The target was a bacterial DUF433 domain-containing protein, with this sequence: MSDLLSRITIDREQNGGRPSIRGMRIRVQDVLDMLAGGATAEEILADFPYLEADDIRASLAYAAAAIGDTAVIAA

The starting binder was a 117-residue nanobody: QWQLVESGGGLVQAGGSLRLSCTASGFSLSGFRVGWYRQTAGNEREWVAFIGIFGGADYADSVKGRFTISRDNAKNTVYLQMNSLKPEDTAVYYCAAEDLGRNRRSWGQGTPVTVSS

Predicted complex (target, then binder):
């Protein structure tokens, strides 16, 4: 879980300071938005060749951690 | 040719509302994350809002609760509804189409917004 989460980067000057994947312009929210829209992990990896399977897992782990304790839930 | 065109800017009194539009021509916005940014003279562009490929929205803290981003696939357009405007919202507003699959970003020309007190 924690090694997986090292893939998530936050840079105040990139993507509005939102959680992003390995310093790239694709955000955790972008991955979650695609999954919610019905895309499979396999389809995402095919369409975004720079992503790795663990990037998708990291996005989910980050989201799960964010929901699991109220420190990040602020509206 | 592929273009993004912002419109809907203008002069408005504090407390008022404007709706900005970002319309693409020559390509479909439906496959793009779209962002709104704004810039005041002598400063870097400031992020305002994102709308994801499937409609998930996020906002900068300074505009949350006052601005709403939305998309209309039939019109190939993304909107920024700006309510409860403040003089601090005065800026040139730009939209950006994010081709996340190719890791590229394309900007519109900008639309000026002035909020008078």

The site combined helical target residues, including D30, D33 and M34, with loops carrying N15, R18, R25 and R27. The nanobody met it with all three CDRs and some framework. Numbering is sequential along each chain and follows no antibody scheme. All structures and binding effects here were computed, and none was measured.

The first mutant changed R to E at position 33, in the binder's CDR1, and gave a predicted loss. The arginine had formed a salt bridge with target D30 and hydrogen bonds to target N15 and the R25 backbone. The glutamate variant could not be placed reliably, plausibly because it set one acid against another.

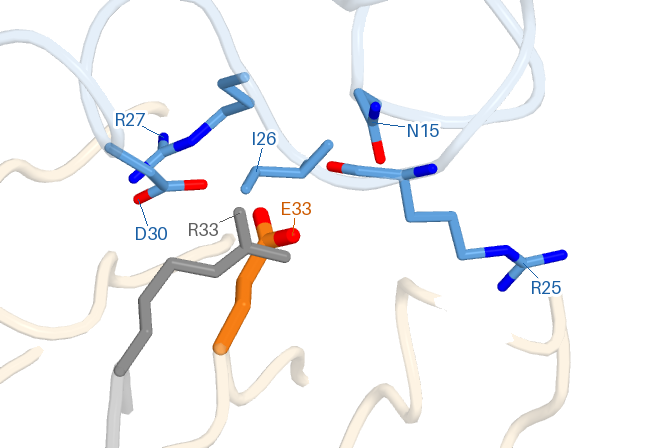
R to E at binder position 33 is shown with target N15, R25, I26, R27 and D30, the old side chain in gray, the new in orange and the target residues in blue. The close-ups each come from a single predicted structure, whose polar contacts are dashed; a bond that most other predictions lack is treated as absent in the text.

Changing G to L at position 56, in CDR2, came out ahead in the prediction. Leucine kept the backbone hydrogen bond to target D33 and also packed against that residue, while binder G55 gained its own backbone bond to it. The added side chain probably helped seat the loop on the helix. This mutant became the current lead.

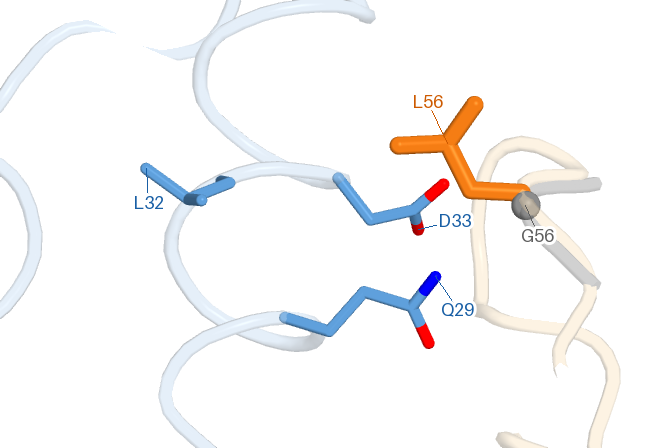
G to L at position 56 is shown with target Q29, L32 and D33.

On that background, R to H at position 33 with L to E at position 100 ranked far worse, and no trustworthy complex emerged. Binder L100, in CDR3, had rested against target I26, D30 and F48, a partly hydrophobic, partly acidic patch likely to suit glutamate poorly. Since the arginine went too, the loss could not be assigned to either substitution.

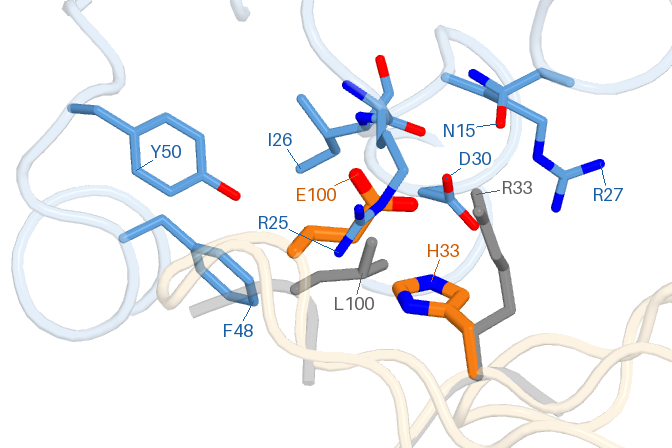
R to H at position 33 and L to E at position 100 are overlaid on the earlier pose, with target N15, R25, I26, R27, D30, F48 and Y50.

R to Y at position 33 was strongly disfavored by the calculation, which found no dependable binding mode. Tyrosine can donate a hydrogen bond but, like glutamate and neutral histidine, offers no positive charge to target D30. That pairing seemed to outweigh any cost of holding an arginine near target R27.

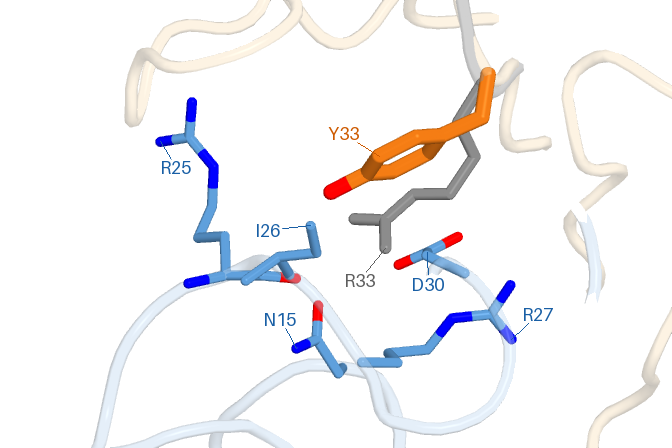
R to Y at position 33 is overlaid on the earlier pose, with target N15, R25, I26, R27 and D30.

With A to R at position 57, the prediction was essentially unchanged. Both residues bonded to target Q29 through the backbone, which may explain why the side chain mattered little. Binder I53 lost a contact with target M34 at no evident cost, and the current lead was kept.

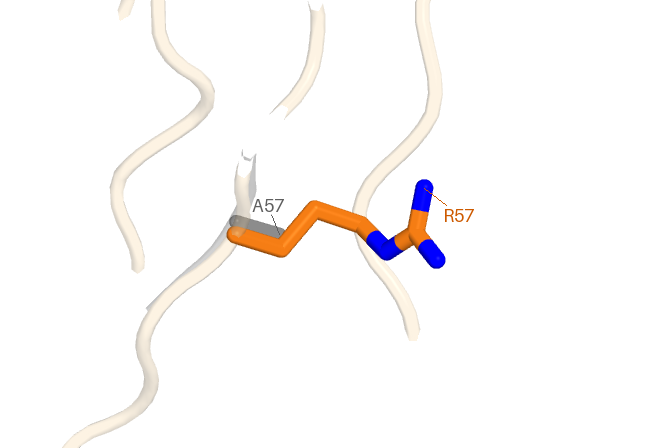
A to R at position 57 is shown, with no target residue near enough to draw.

The modelled interaction got weaker with F to H at position 54. Phenylalanine had lain along the target helix over D33, M34 and G37. Histidine kept the backbone bond to target D33 and the other packing, but no longer packed against D33. The surface beside a methionine and a glycine probably suited the larger, less polar ring.

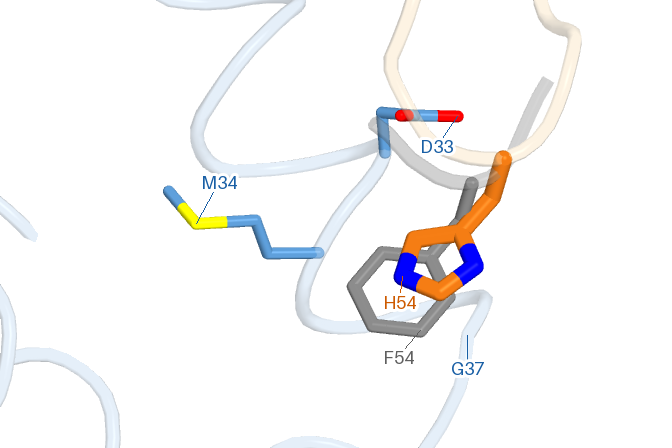
F to H at position 54 is shown with target D33, M34 and G37.

F to S at position 50 came out behind in the prediction. The ring had contacted target N15 and R27, whereas serine offered a hydrogen bond to R27. Despite some new packing elsewhere, binder R33 lost its bond to target N15 and binder N103 its backbone bond to target R25. The ring may have supported this polar network as well as covering surface.

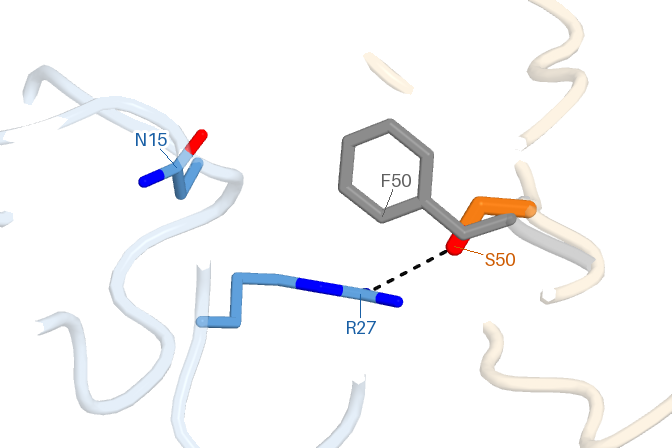
F to S at position 50 is shown with target N15 and R27.

Pairing L to F at position 56 with D to T at position 58 produced a large predicted loss and left the binding geometry uncertain. In the current lead, binder D58 formed salt bridges with target R18 and R27, which threonine cannot do. A bulkier residue against target D33 might also have contributed.

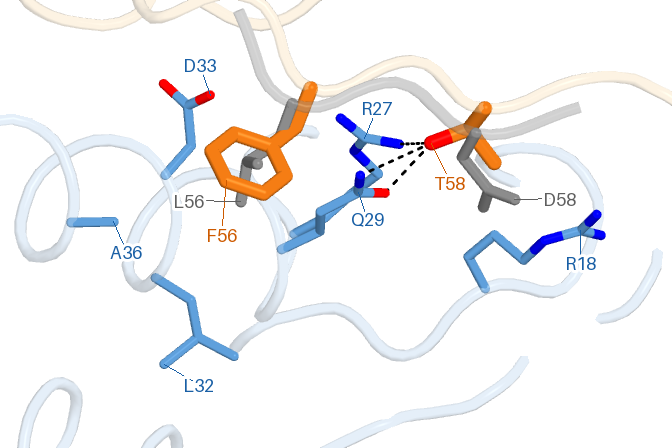
L to F at position 56 and D to T at position 58 are shown with target R18, R27, Q29, L32, D33 and A36.

D to M at position 58, made alone, ranked far worse and gave no reliable placement. Replacing the aspartate was therefore damaging even with binder L56 intact. Methionine could supply packing, but the target arginines apparently called for a countercharge.

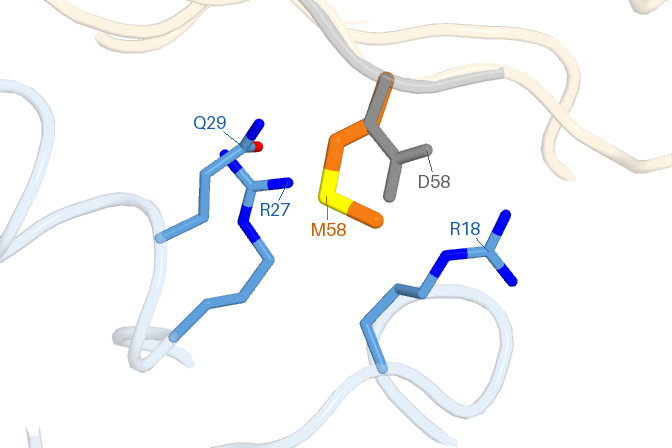
D to M at position 58 is overlaid on the earlier pose, with target R18, R27 and Q29.

Y to W at position 59 left the ranking about level and was not carried forward. The backbone hydrogen bond to target R18 survived, as expected for a contact that does not use the side chain. Binder K64 no longer sat close to that like-charged arginine, but this brought no clear benefit.

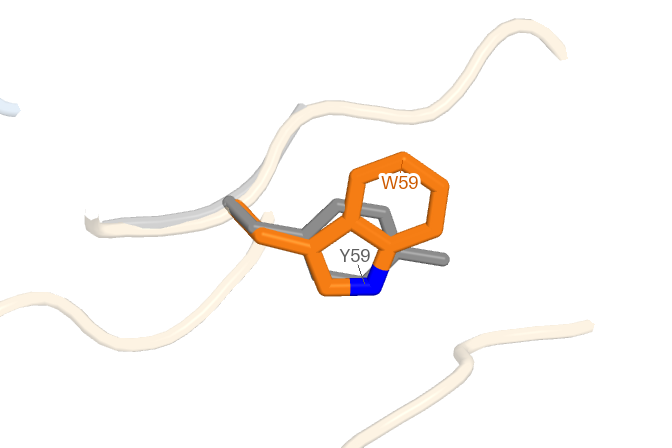
Y to W at position 59 is shown, with no target residue near enough to draw.

The calculation strongly disfavored F to R at position 50 combined with I to R at position 53. The original residues had packed against target N15 and R27 and against target M34, respectively. Without a credible complex, repulsion from target R27 and lost hydrophobic packing both remained possible explanations.

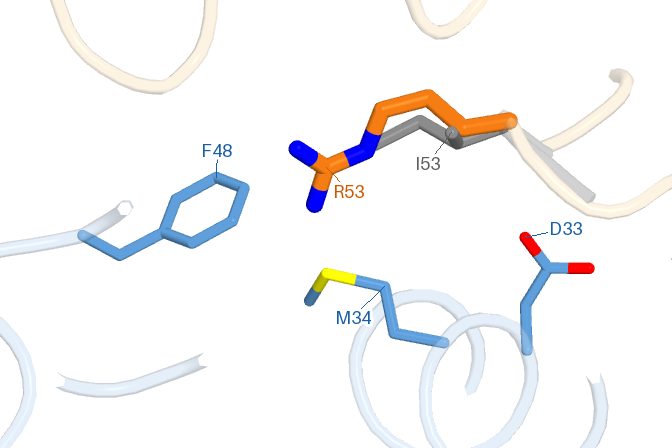
I to R at position 53 is overlaid on the earlier pose, with target D33, M34 and F48.

G to K at position 52 together with G to I at position 101 came out far behind in the prediction. Binder G52 had only grazed target D33, and G101 had lightly brushed target D47 through Y50. The mutant could not be positioned with confidence, and those faint contacts did not explain the loss. Either glycine might have provided clearance or backbone freedom.

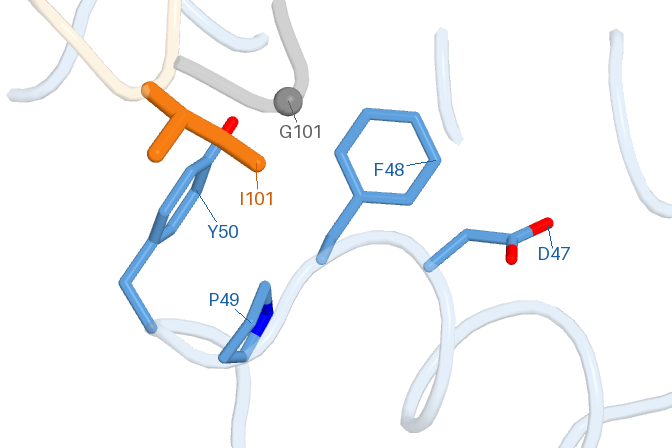
G to I at position 101 is overlaid on the earlier pose, with target D47, F48, P49 and Y50.

F to L at position 50 with Y to F at position 59 ranked worse. Position 59 kept its backbone bond to target R18. Leucine still reached target R27 but not N15, and binder R33 again lost its bond to N15. The resemblance to the serine mutant pointed toward position 50, though the substitutions were not separated.

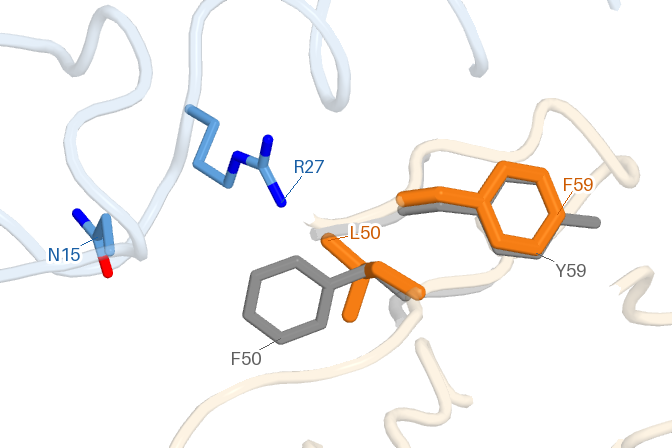
F to L at position 50 and Y to F at position 59 are shown with target N15 and R27.

A large predicted loss followed G to R at position 52, with no convincing arrangement of the partners. Although target D33 lay near the glycine, both mutants with a long basic residue here fared badly. The likeliest reading was that CDR2 lacked room for such a side chain or needed glycine to hold its shape.

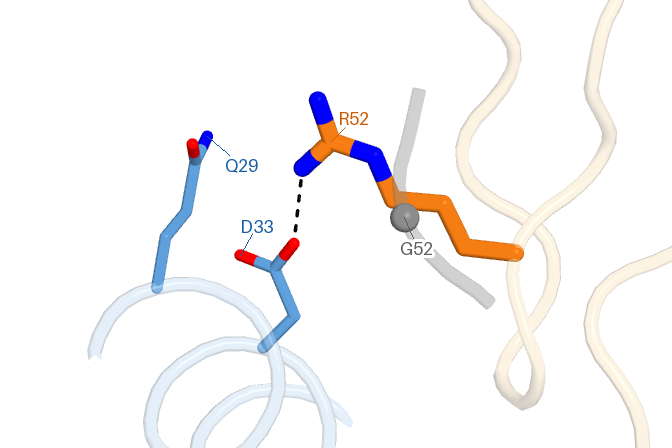
G to R at position 52 is shown with target Q29 and D33.

Y to D at position 59 with G to R at position 101 gave a predicted gain, and both passed into the current lead. Where glycine had made little contact, R101 formed a salt bridge with target D47 and leaned on target F48. Binder D59 kept the backbone bond to target R18, and its charge may have suited that basic neighbourhood, while binder I53 lost its contact with target M34. The arginine offered the more visible explanation, but neither substitution was tested alone.

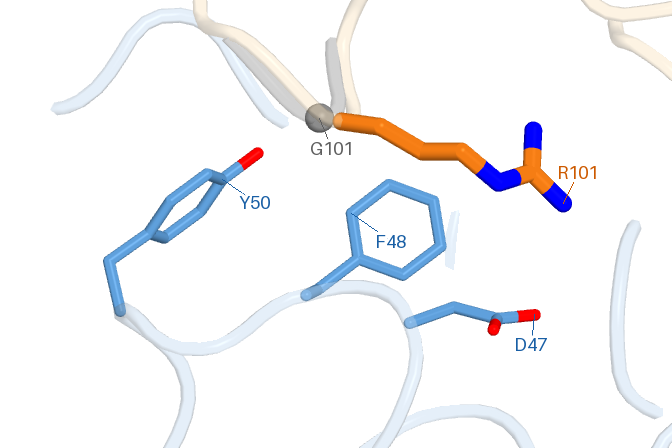
G to R at position 101 is shown with target D47, F48 and Y50.

The modelled interaction got stronger with E to D at position 98, which joined the current lead. Glutamate had formed a salt bridge with target R25, whereas the shorter aspartate simply packed against it. New packing also appeared between binder L100 and target R25, binder R101 and target D47, and binder I53 and target M34. A closer overall fit seemingly repaid the lost ion pair.

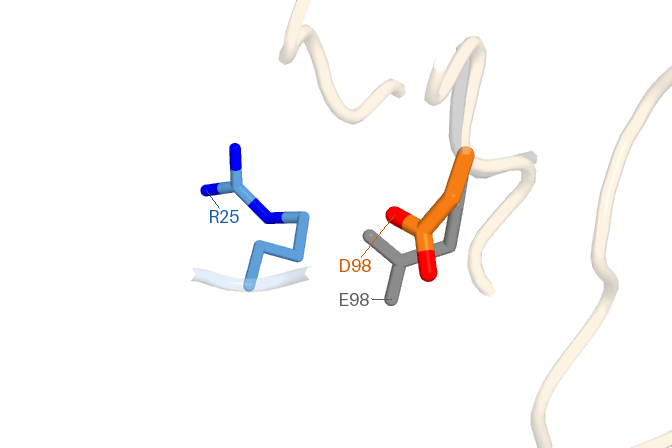
E to D at position 98 is shown with target R25.

L to Y at position 56 with D to L at position 58 ranked far worse than that lead and yielded no well-defined complex. It replaced both the leucine lying against target D33 and the acid bridging target R18 and R27. The result matched the other replacements of binder D58, although a penalty from tyrosine could not be excluded.

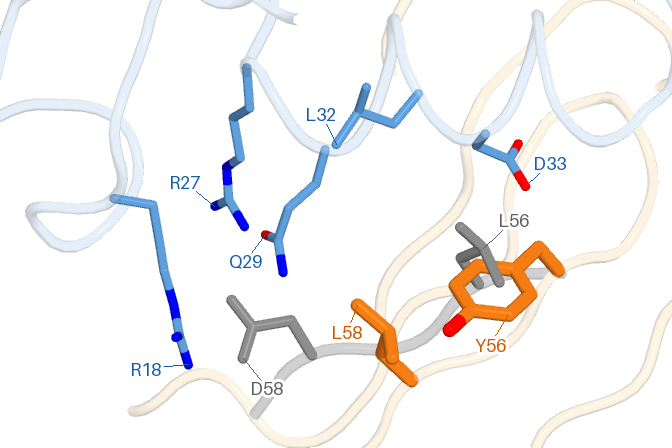
L to Y at position 56 and D to L at position 58 are shown with target R18, R27, Q29, L32 and D33.

The best design overall carried G to L at position 56, Y to D at position 59, E to D at position 98 and G to R at position 101. It ranked far better than the start, with moderate confidence in its predicted interface.

Its sequence was: QWQLVESGGGLVQAGGSLRLSCTASGFSLSGFRVGWYRQTAGNEREWVAFIGIFGLADDADSVKGRFTISRDNAKNTVYLQMNSLKPEDTAVYYCAADDLRRNRRSWGQGTPVTVSS

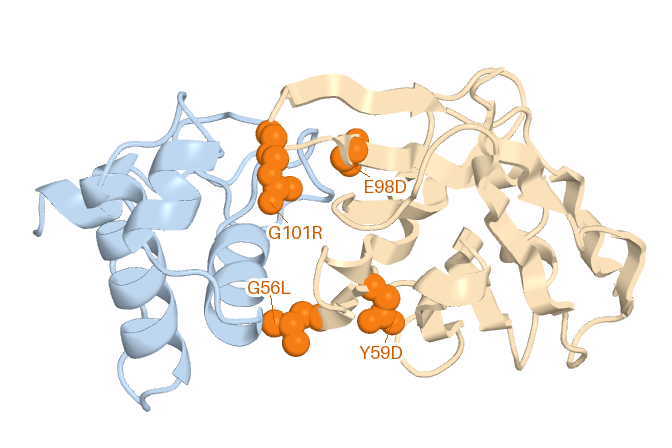
The whole final complex is shown with the target in pale blue, the binder in pale orange and the side chains that differ from the start as orange spheres.

For this target, the predictions favored charges matched locally: binder R33 against target D30, and binder D58 against target R18 and R27. They also favored binder R101, beside target D47, in combination with D59, and the shorter acid at position 98. Around these charges they preferred hydrophobic packing, with phenylalanine at binder positions 50 and 54, leucine at 56 and, less certainly, leucine at 100. Binder positions 57 and 59 made their contacts through the backbone and tolerated change. The things to avoid, by these calculations, were removing the charges at binder positions 33 and 58, putting smaller or more polar residues at 50 and 54, and replacing G52 with a long basic side chain.